Designing a minibinder against an AMP-binding enzyme C-terminal domain

The most distinctive residue of this site was an arginine, set in a long loop with a proline two places further on. The target was the C-terminal domain-containing protein of an AMP-binding enzyme from Endopterygota, and the binder was an 87-residue miniprotein.

Target sequence: MAASTRAVSPTELENLILEIEGIIDAAVVGVPDDLAGEVPRAYVVTKPGQNLNEEDIQKFVSSKVTHYKKLAGGVKFINSIPRNPSGKILRNELKIQHS

Starting binder: GLDVSRLKFPGYNLIPGEGGERLALFKVKDKERPVFYDLMVNAETLEPVSAARRDPDGEEEVSEADKRLIYERVREIAPADFEALRQ

Predicted complex (target, then binder):
């Protein structure tokens, strides 16, 4: 698999997901994939009462990015994204807590 | 740069602080650029803690002046959210 020349910025995907109505927080991490080495997975937090599912997010992202930037690792809905007090996402904690 | 007239936000999320306080994270969108600002507010005191600019290349902290501008704009357009934080 082509790695560094096709690397995906987590921030780019996170910002794109955040444009979806009803999403208040998003984190993208690399998760293992047998063929690609790593693929992006999104963890999302929605406003209370929102009726979003993975398909909604996948369709939006797919319409905006090239194929290798798609969320091949899936989308998980969680209550909160672990962050330090400066707001930086604790990506390793996220993988451990919501693998 | 920063143009506060272009800012909107989809909401905020509460996260726990180290001292047991609540922190409110506002994800603030620039309507015309692929940029978000992460504004962190102490939910107990309602004072701004930090702000960072996030774009496709990464994230970096903004100046203290820009943090204040973002904070004041968010407070101006989202007074109901600040009322809710007082609860």
């Amino acid at each position: 698999m082509a790695a560094s020349t096709r690397a995906v910025s987590p921030t780019e995907l996170e910002n794109l997901i955040l444009e979806i109505e009803g999403i208040i927080d998003a984190a993208v991490v690399g998760v293992p994939d047998d063929l690609a080495g790593e693929v992006p997975r999104a963890y999302v937090v929605t406003k209370p009462g929102q009726n979003l599912n993975e398909e909604d997010i996948q369709k939006f992202v797919s319409s905006k990015v090239t194929h290798y930037k798609k969320l091949a690792g899936g989308v998980k809905f969680i209550n909160s994204i672990p962050r330090n007090p400066s707001g930086k996402i604790l990506r390793n904690e996220l993988k451990i807590q919501h693998s | 740069g920063l143009d506060v007239s272009r800012l909107k936000f989809p909401g905020y999320n509460l996260i726990p602080g180290e001292g047991g306080e609540r922190l409110a994270l506002f994800k603030v969108k620039d309507k015309e650029r692929p940029v978000f600002y992460d504004l962190m507010v102490n939910a107990e005191t309602l004072e701004p803690v930090s702000a960072a600019r996030r774009d496709p290349d990464g994230e970096e902290e903004v100046s203290e002046a820009d943090k204040r501008l973002i904070y004041e704009r968010v407070r101006e357009i989202a007074p109901a959210d600040f009322e809710a934080l007082r609860q």

That arginine was the target's Arg83, and the proline its Pro85. The binder laid its strands across their loop, the neighbouring strand carrying Asp25, and the helix carrying Asn15, Leu18 and Glu19. Every structure here was predicted, and every verdict on binding was computed from those models rather than measured. Each design made one change to the binder and was compared with the current lead, initially the starting sequence.

Design 1. L23W replaced a leucine on the binder's second strand that rested against the target's Pro85. The change was predicted to be advantageous, and it became the current lead. Tryptophan covered the target's Asn84 as well as Pro85, while the binder's Met40 and Val49 also came against the loop. A broad aromatic face suits a proline ring, and probably helped to enclose this one.

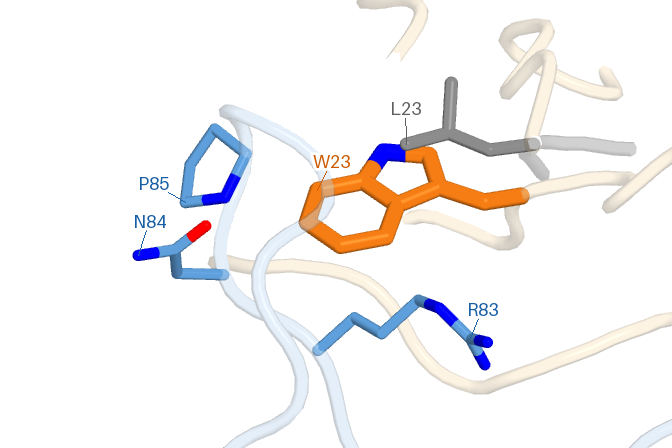
L23W beside the target's Arg83, Asn84 and Pro85, with the old side chain in gray, the new one in orange and target residues in blue. Throughout, dashed lines are the polar contacts of just the one model drawn; the description keeps to bonds found in a majority of the models.

Design 2. M40R changed a third-strand methionine that lay against the target's Arg83, Pro85 and Gly87. Computed binding went down sharply, and the lead kept methionine. No reliable bound arrangement emerged, so there were no new contacts to inspect. A likely cause was the positive charge, placed beside the target's arginine where a flexible, nonpolar chain had fitted.

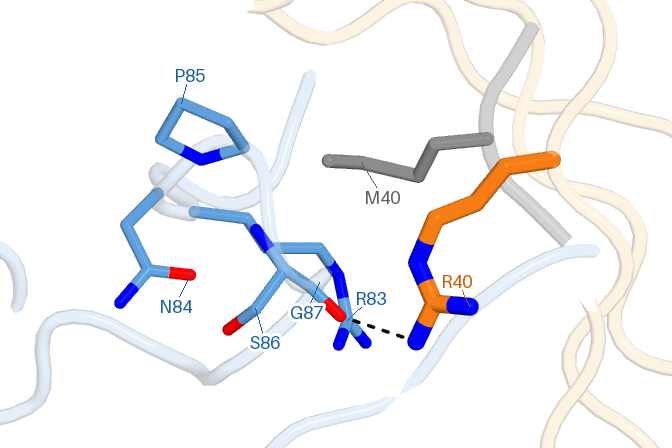
M40R with the target's loop from Arg83 to Gly87.

Design 3. F9Y added a hydroxyl to a first-strand phenylalanine that had no consistent contact with the target. Computed binding went up, and the tyrosine was carried forward. It made no consistent contact either, so the interface did not explain the gain.

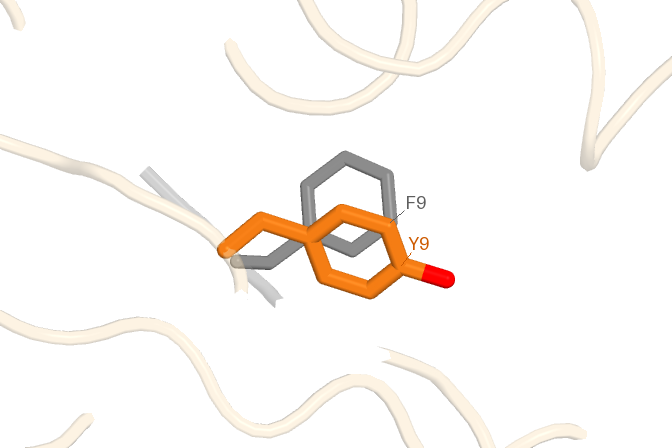
F9Y, with no target residue near enough to be drawn.

Design 4. V49T altered a fourth-strand valine that only grazed the target's Pro85. This was predicted to be damaging, and valine stayed. Threonine grazed the same proline, but the binder's Trp23 lost the target's Asn84 and its Met40 lost Arg83. The two side chains are nearly the same size, so a hydroxyl may have been unwelcome in the nonpolar lining around the proline.

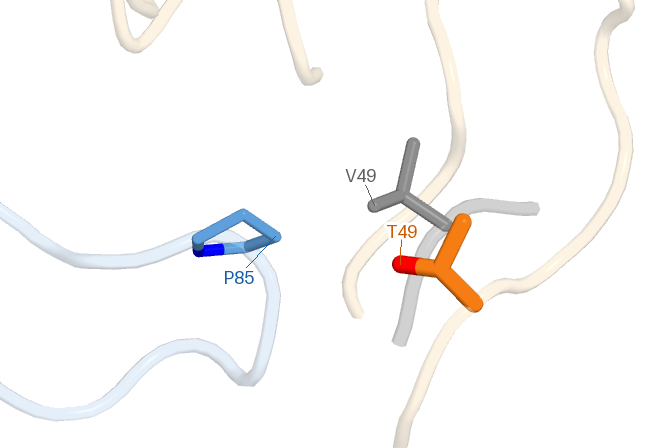
V49T next to the target's Pro85.

Design 5. W23F put a smaller ring in place of the tryptophan covering the target's Asn84 and Pro85. Computed binding went down, so the lead retained tryptophan. Phenylalanine reached Pro85 but not Asn84, just as leucine had. Aromatic character alone was apparently insufficient, and the wider reach of tryptophan seemed to matter.

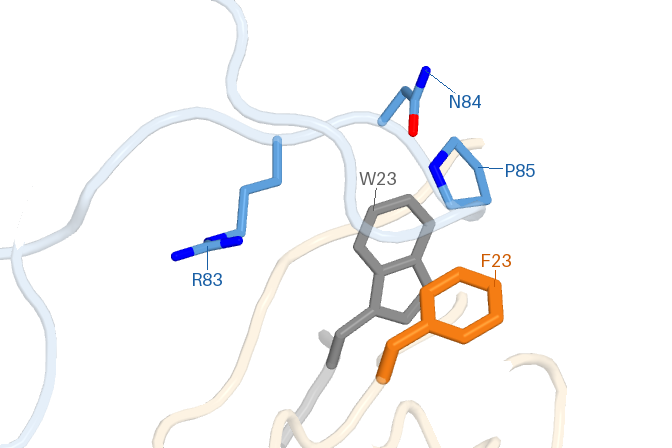
W23F beside the target's Arg83, Asn84 and Pro85.

Design 6. P10I exchanged a first-strand proline whose backbone formed a hydrogen bond to the target's Lys47. The change was predicted to be strongly advantageous and gave a new lead. Isoleucine kept that bond. Elsewhere, the binder's Asn13 bonded to the backbone of the target's Asn79, and its Lys27 settled against the target's Ile24 and Asp25. Proline constrains a strand, whereas isoleucine favors one, so the benefit may have come from better seating of the sheet.

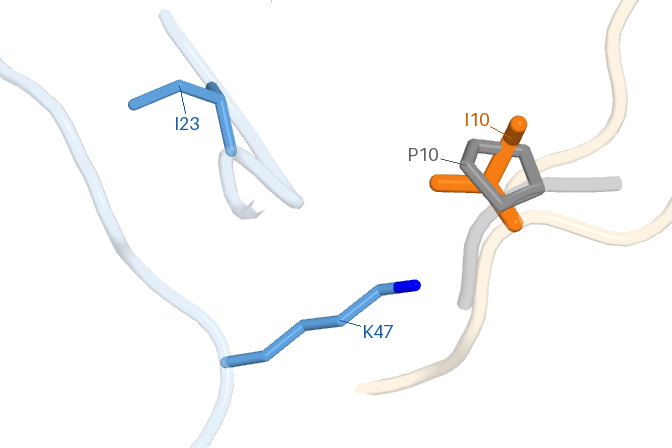
P10I near the target's Ile23 and Lys47.

Design 7. K29Q removed the charge from a second-strand lysine that leaned on the target's Glu19 and formed a salt bridge with it. The swap was predicted to be tolerated, without displacing the lead. Glutamine made a hydrogen bond to the same glutamate, suggesting that a neutral polar partner was enough there.

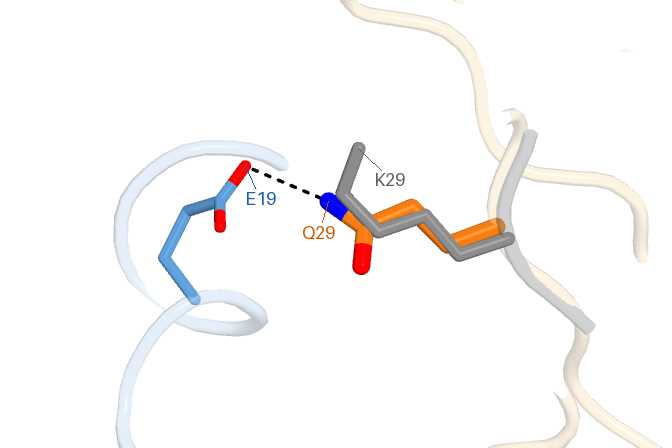
K29Q facing the target's Glu19.

Design 8. I15L moved the branch point of a first-strand side chain that sat against the target's Ser80 and Arg83. Computed binding stayed about level, and isoleucine was kept. Leucine only brushed the target's Ser80, Ile81 and Arg83, so a snug fit at this spot seemed dispensable.

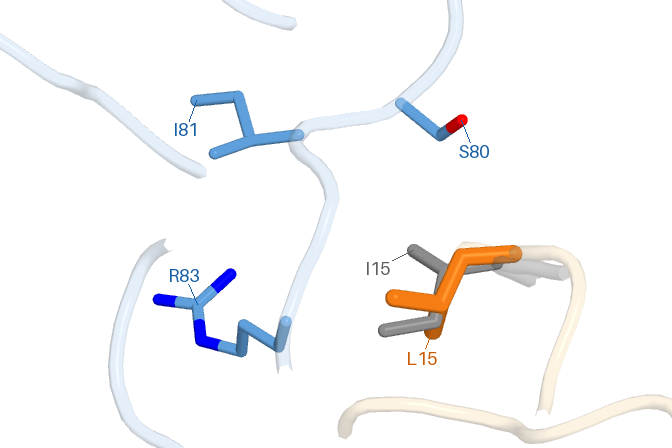
I15L with the target's Ser80, Ile81 and Arg83.

Design 9. P56S replaced a binder loop proline that touched the target's Glu12 and made backbone hydrogen bonds with Ser9, Thr11 and Glu12. This was predicted to be tolerated, and the lead stood. Serine still touched Glu12 and kept the bonds to Ser9 and Thr11. These depended on the binder's main chain, which probably made the ring unnecessary.

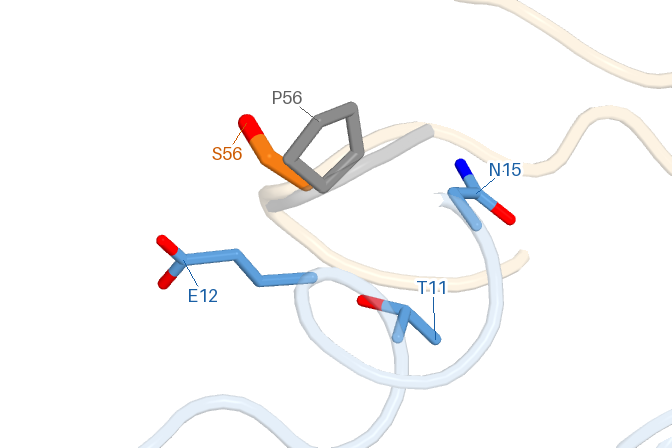
P56S near the target's Thr11, Glu12 and Asn15.

Design 10. K27R changed a second-strand lysine that lay against the target's Leu18, Ile24 and Asp25, forming a salt bridge to Asp25 close to Arg83. Although the charge was preserved, the change was predicted to be severely damaging and was discarded. Arginine kept the salt bridge and bonded to the backbone of Ile24, but no longer nestled against Ile24 and Asp25. The binder's first strand also lost its hydrogen bonds to the target's Lys47 and Asn79. The bulkier head group probably fitted poorly and shifted the sheet.

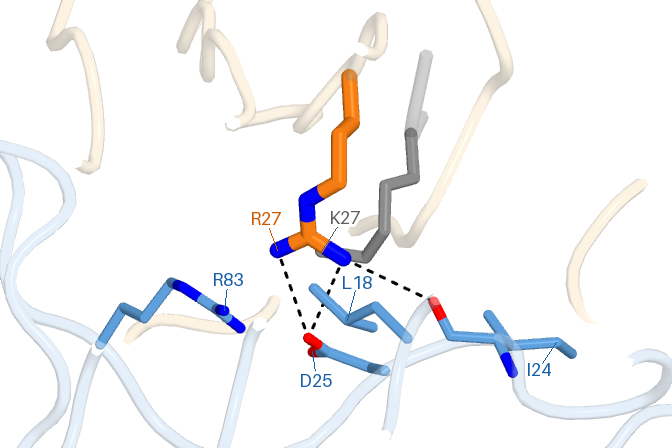
K27R among the target's Leu18, Ile24, Asp25 and Arg83.

Design 11. E61D shortened a fifth-strand glutamate resting on the target's Ser86. Computed binding hardly moved, and glutamate remained. Aspartate only skimmed the serine, which suggested that this contact contributed little.

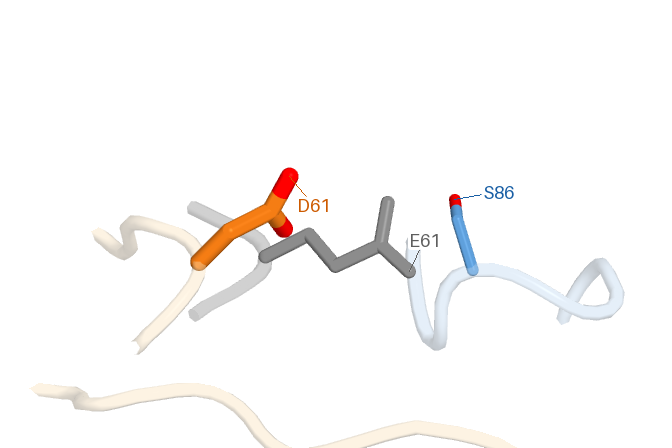
E61D beside the target's Ser86.

Design 12. D55N neutralized a fourth-strand aspartate whose backbone bonded to the target's Thr11. The change was predicted to be tolerated but was not adopted. Asparagine lost that bond and made only glancing contact with the target's Thr11 and Asn15. Neither the charge nor the bond appeared essential.

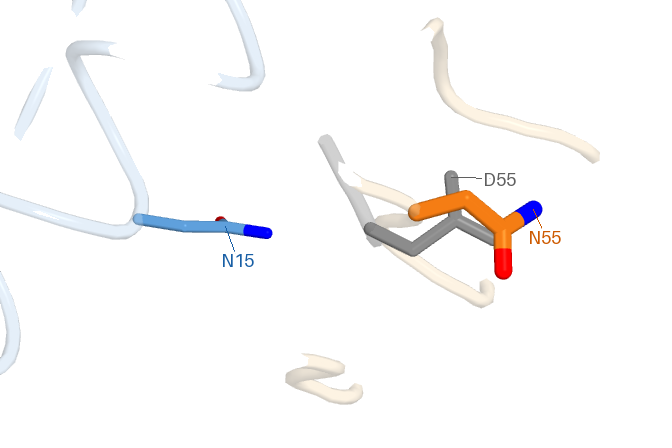
D55N near the target's Asn15.

Design 13. V35A trimmed a third-strand valine that lightly touched the target's Asn15. Computed binding was essentially unchanged, as was the lead. Alanine touched the asparagine just as lightly, so the extra bulk had probably done little for the interface.

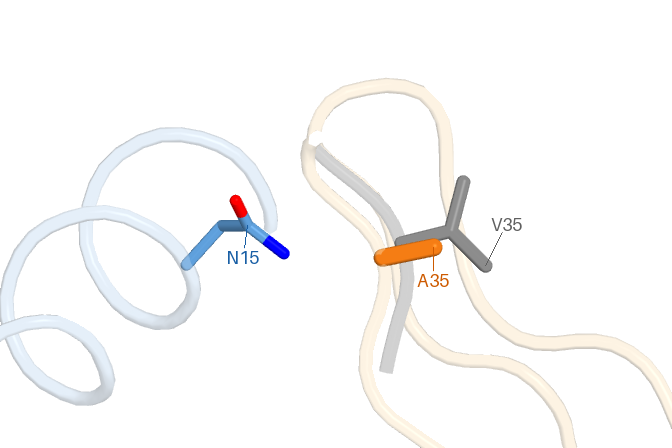
V35A next to the target's Asn15.

Design 14. P16L replaced another first-strand proline, this one in slight contact with the target's Ser80. It was predicted to be tolerated, and proline stayed in the lead. Leucine found no consistent partner on the target. Unlike at binder position 10, exchanging proline for an aliphatic residue brought no evident benefit.

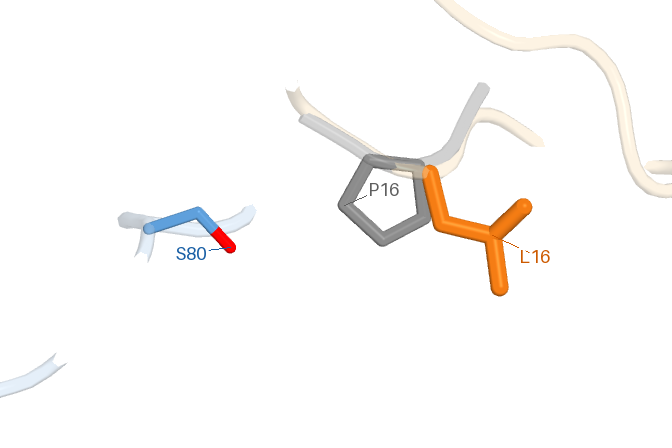
P16L near the target's Ser80.

Design 15. D38R reversed the charge of a third-strand aspartate that formed a salt bridge with the target's Arg83 while lying near its Asp25. Computed binding went down, and the aspartate was retained. The new arginine reached the target's Gly87 and bonded to the backbone of Ser86 and Gly87, but it also put a positive charge beside Arg83. Trading attraction for repulsion probably outweighed the added bonds.

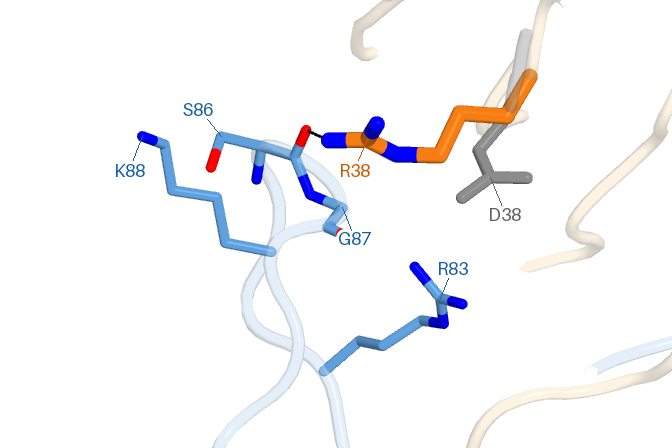
D38R with the target's Arg83, Ser86, Gly87 and Lys88.

Design 16. E59D shortened a fifth-strand glutamate that formed a salt bridge with the target's Arg91, close to its Glu14. Computed binding held roughly steady, leaving the lead in place. Aspartate gave up the bridge and instead touched and hydrogen-bonded to the target's Thr11. That bond, along with relief from the like charge of Glu14, may have offset the loss.

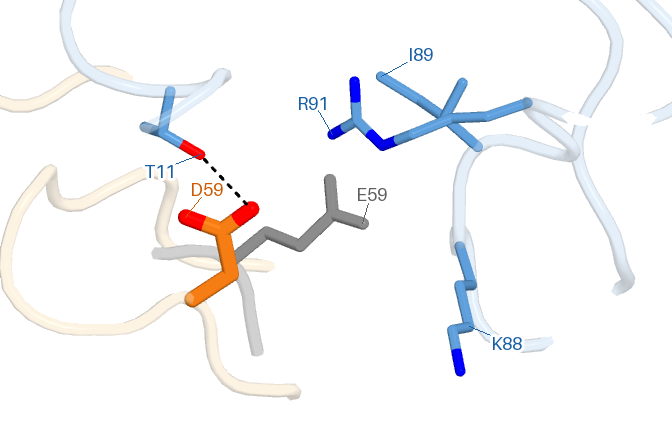
E59D among the target's Thr11, Lys88, Ile89 and Arg91.

Design 17. L25P put proline in place of a second-strand leucine lying against the target's Arg83. The change was predicted to be damaging and was dropped. Proline had no consistent target contact, the binder's Ile15 lost Arg83, and its Met40 and Val49 lost Pro85. Proline lacks both leucine's reach and a backbone NH for strand pairing, so it probably disturbed the surface holding the target's loop.

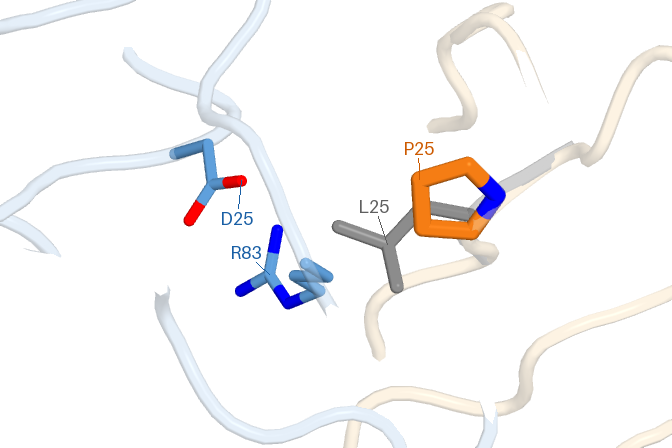
L25P near the target's Asp25 and Arg83.

The best design overall was design 6, which carried F9Y+P10I+L23W. Its computed binding was far above that of the starting binder, and its interface was predicted with confidence.

Final binder: GLDVSRLKYIGYNLIPGEGGERWALFKVKDKERPVFYDLMVNAETLEPVSAARRDPDGEEEVSEADKRLIYERVREIAPADFEALRQ

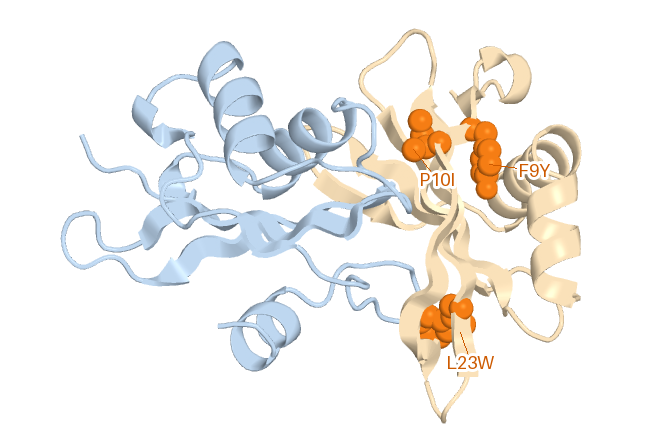
The whole final complex, with the target in pale blue, the binder in pale orange and the side chains that differ from the start as orange spheres.

Taken together, the predictions favored a largely nonpolar cradle for the target's Arg83 to Pro85 loop. On the binder, that meant a broad tryptophan at 23, leucine at 25, methionine at 40 and valine at 49. They also favored two particular charges, Asp38 opposite the target's Arg83 and a slender Lys27 opposite the target's Asp25. On the binder's first strand they preferred isoleucine to proline at 10 and, for reasons the contacts did not reveal, tyrosine at 9. The binder's Phe36 and Arg54 met the target's helix but were never varied, while positions 15, 16, 29, 35, 55, 56, 59 and 61 each accepted the one substitution tried. The models argued against arginine at binder positions 27, 38 or 40, all close to the target's Arg83, and against a smaller side chain at 23, a hydroxyl at 49 or a proline at 25.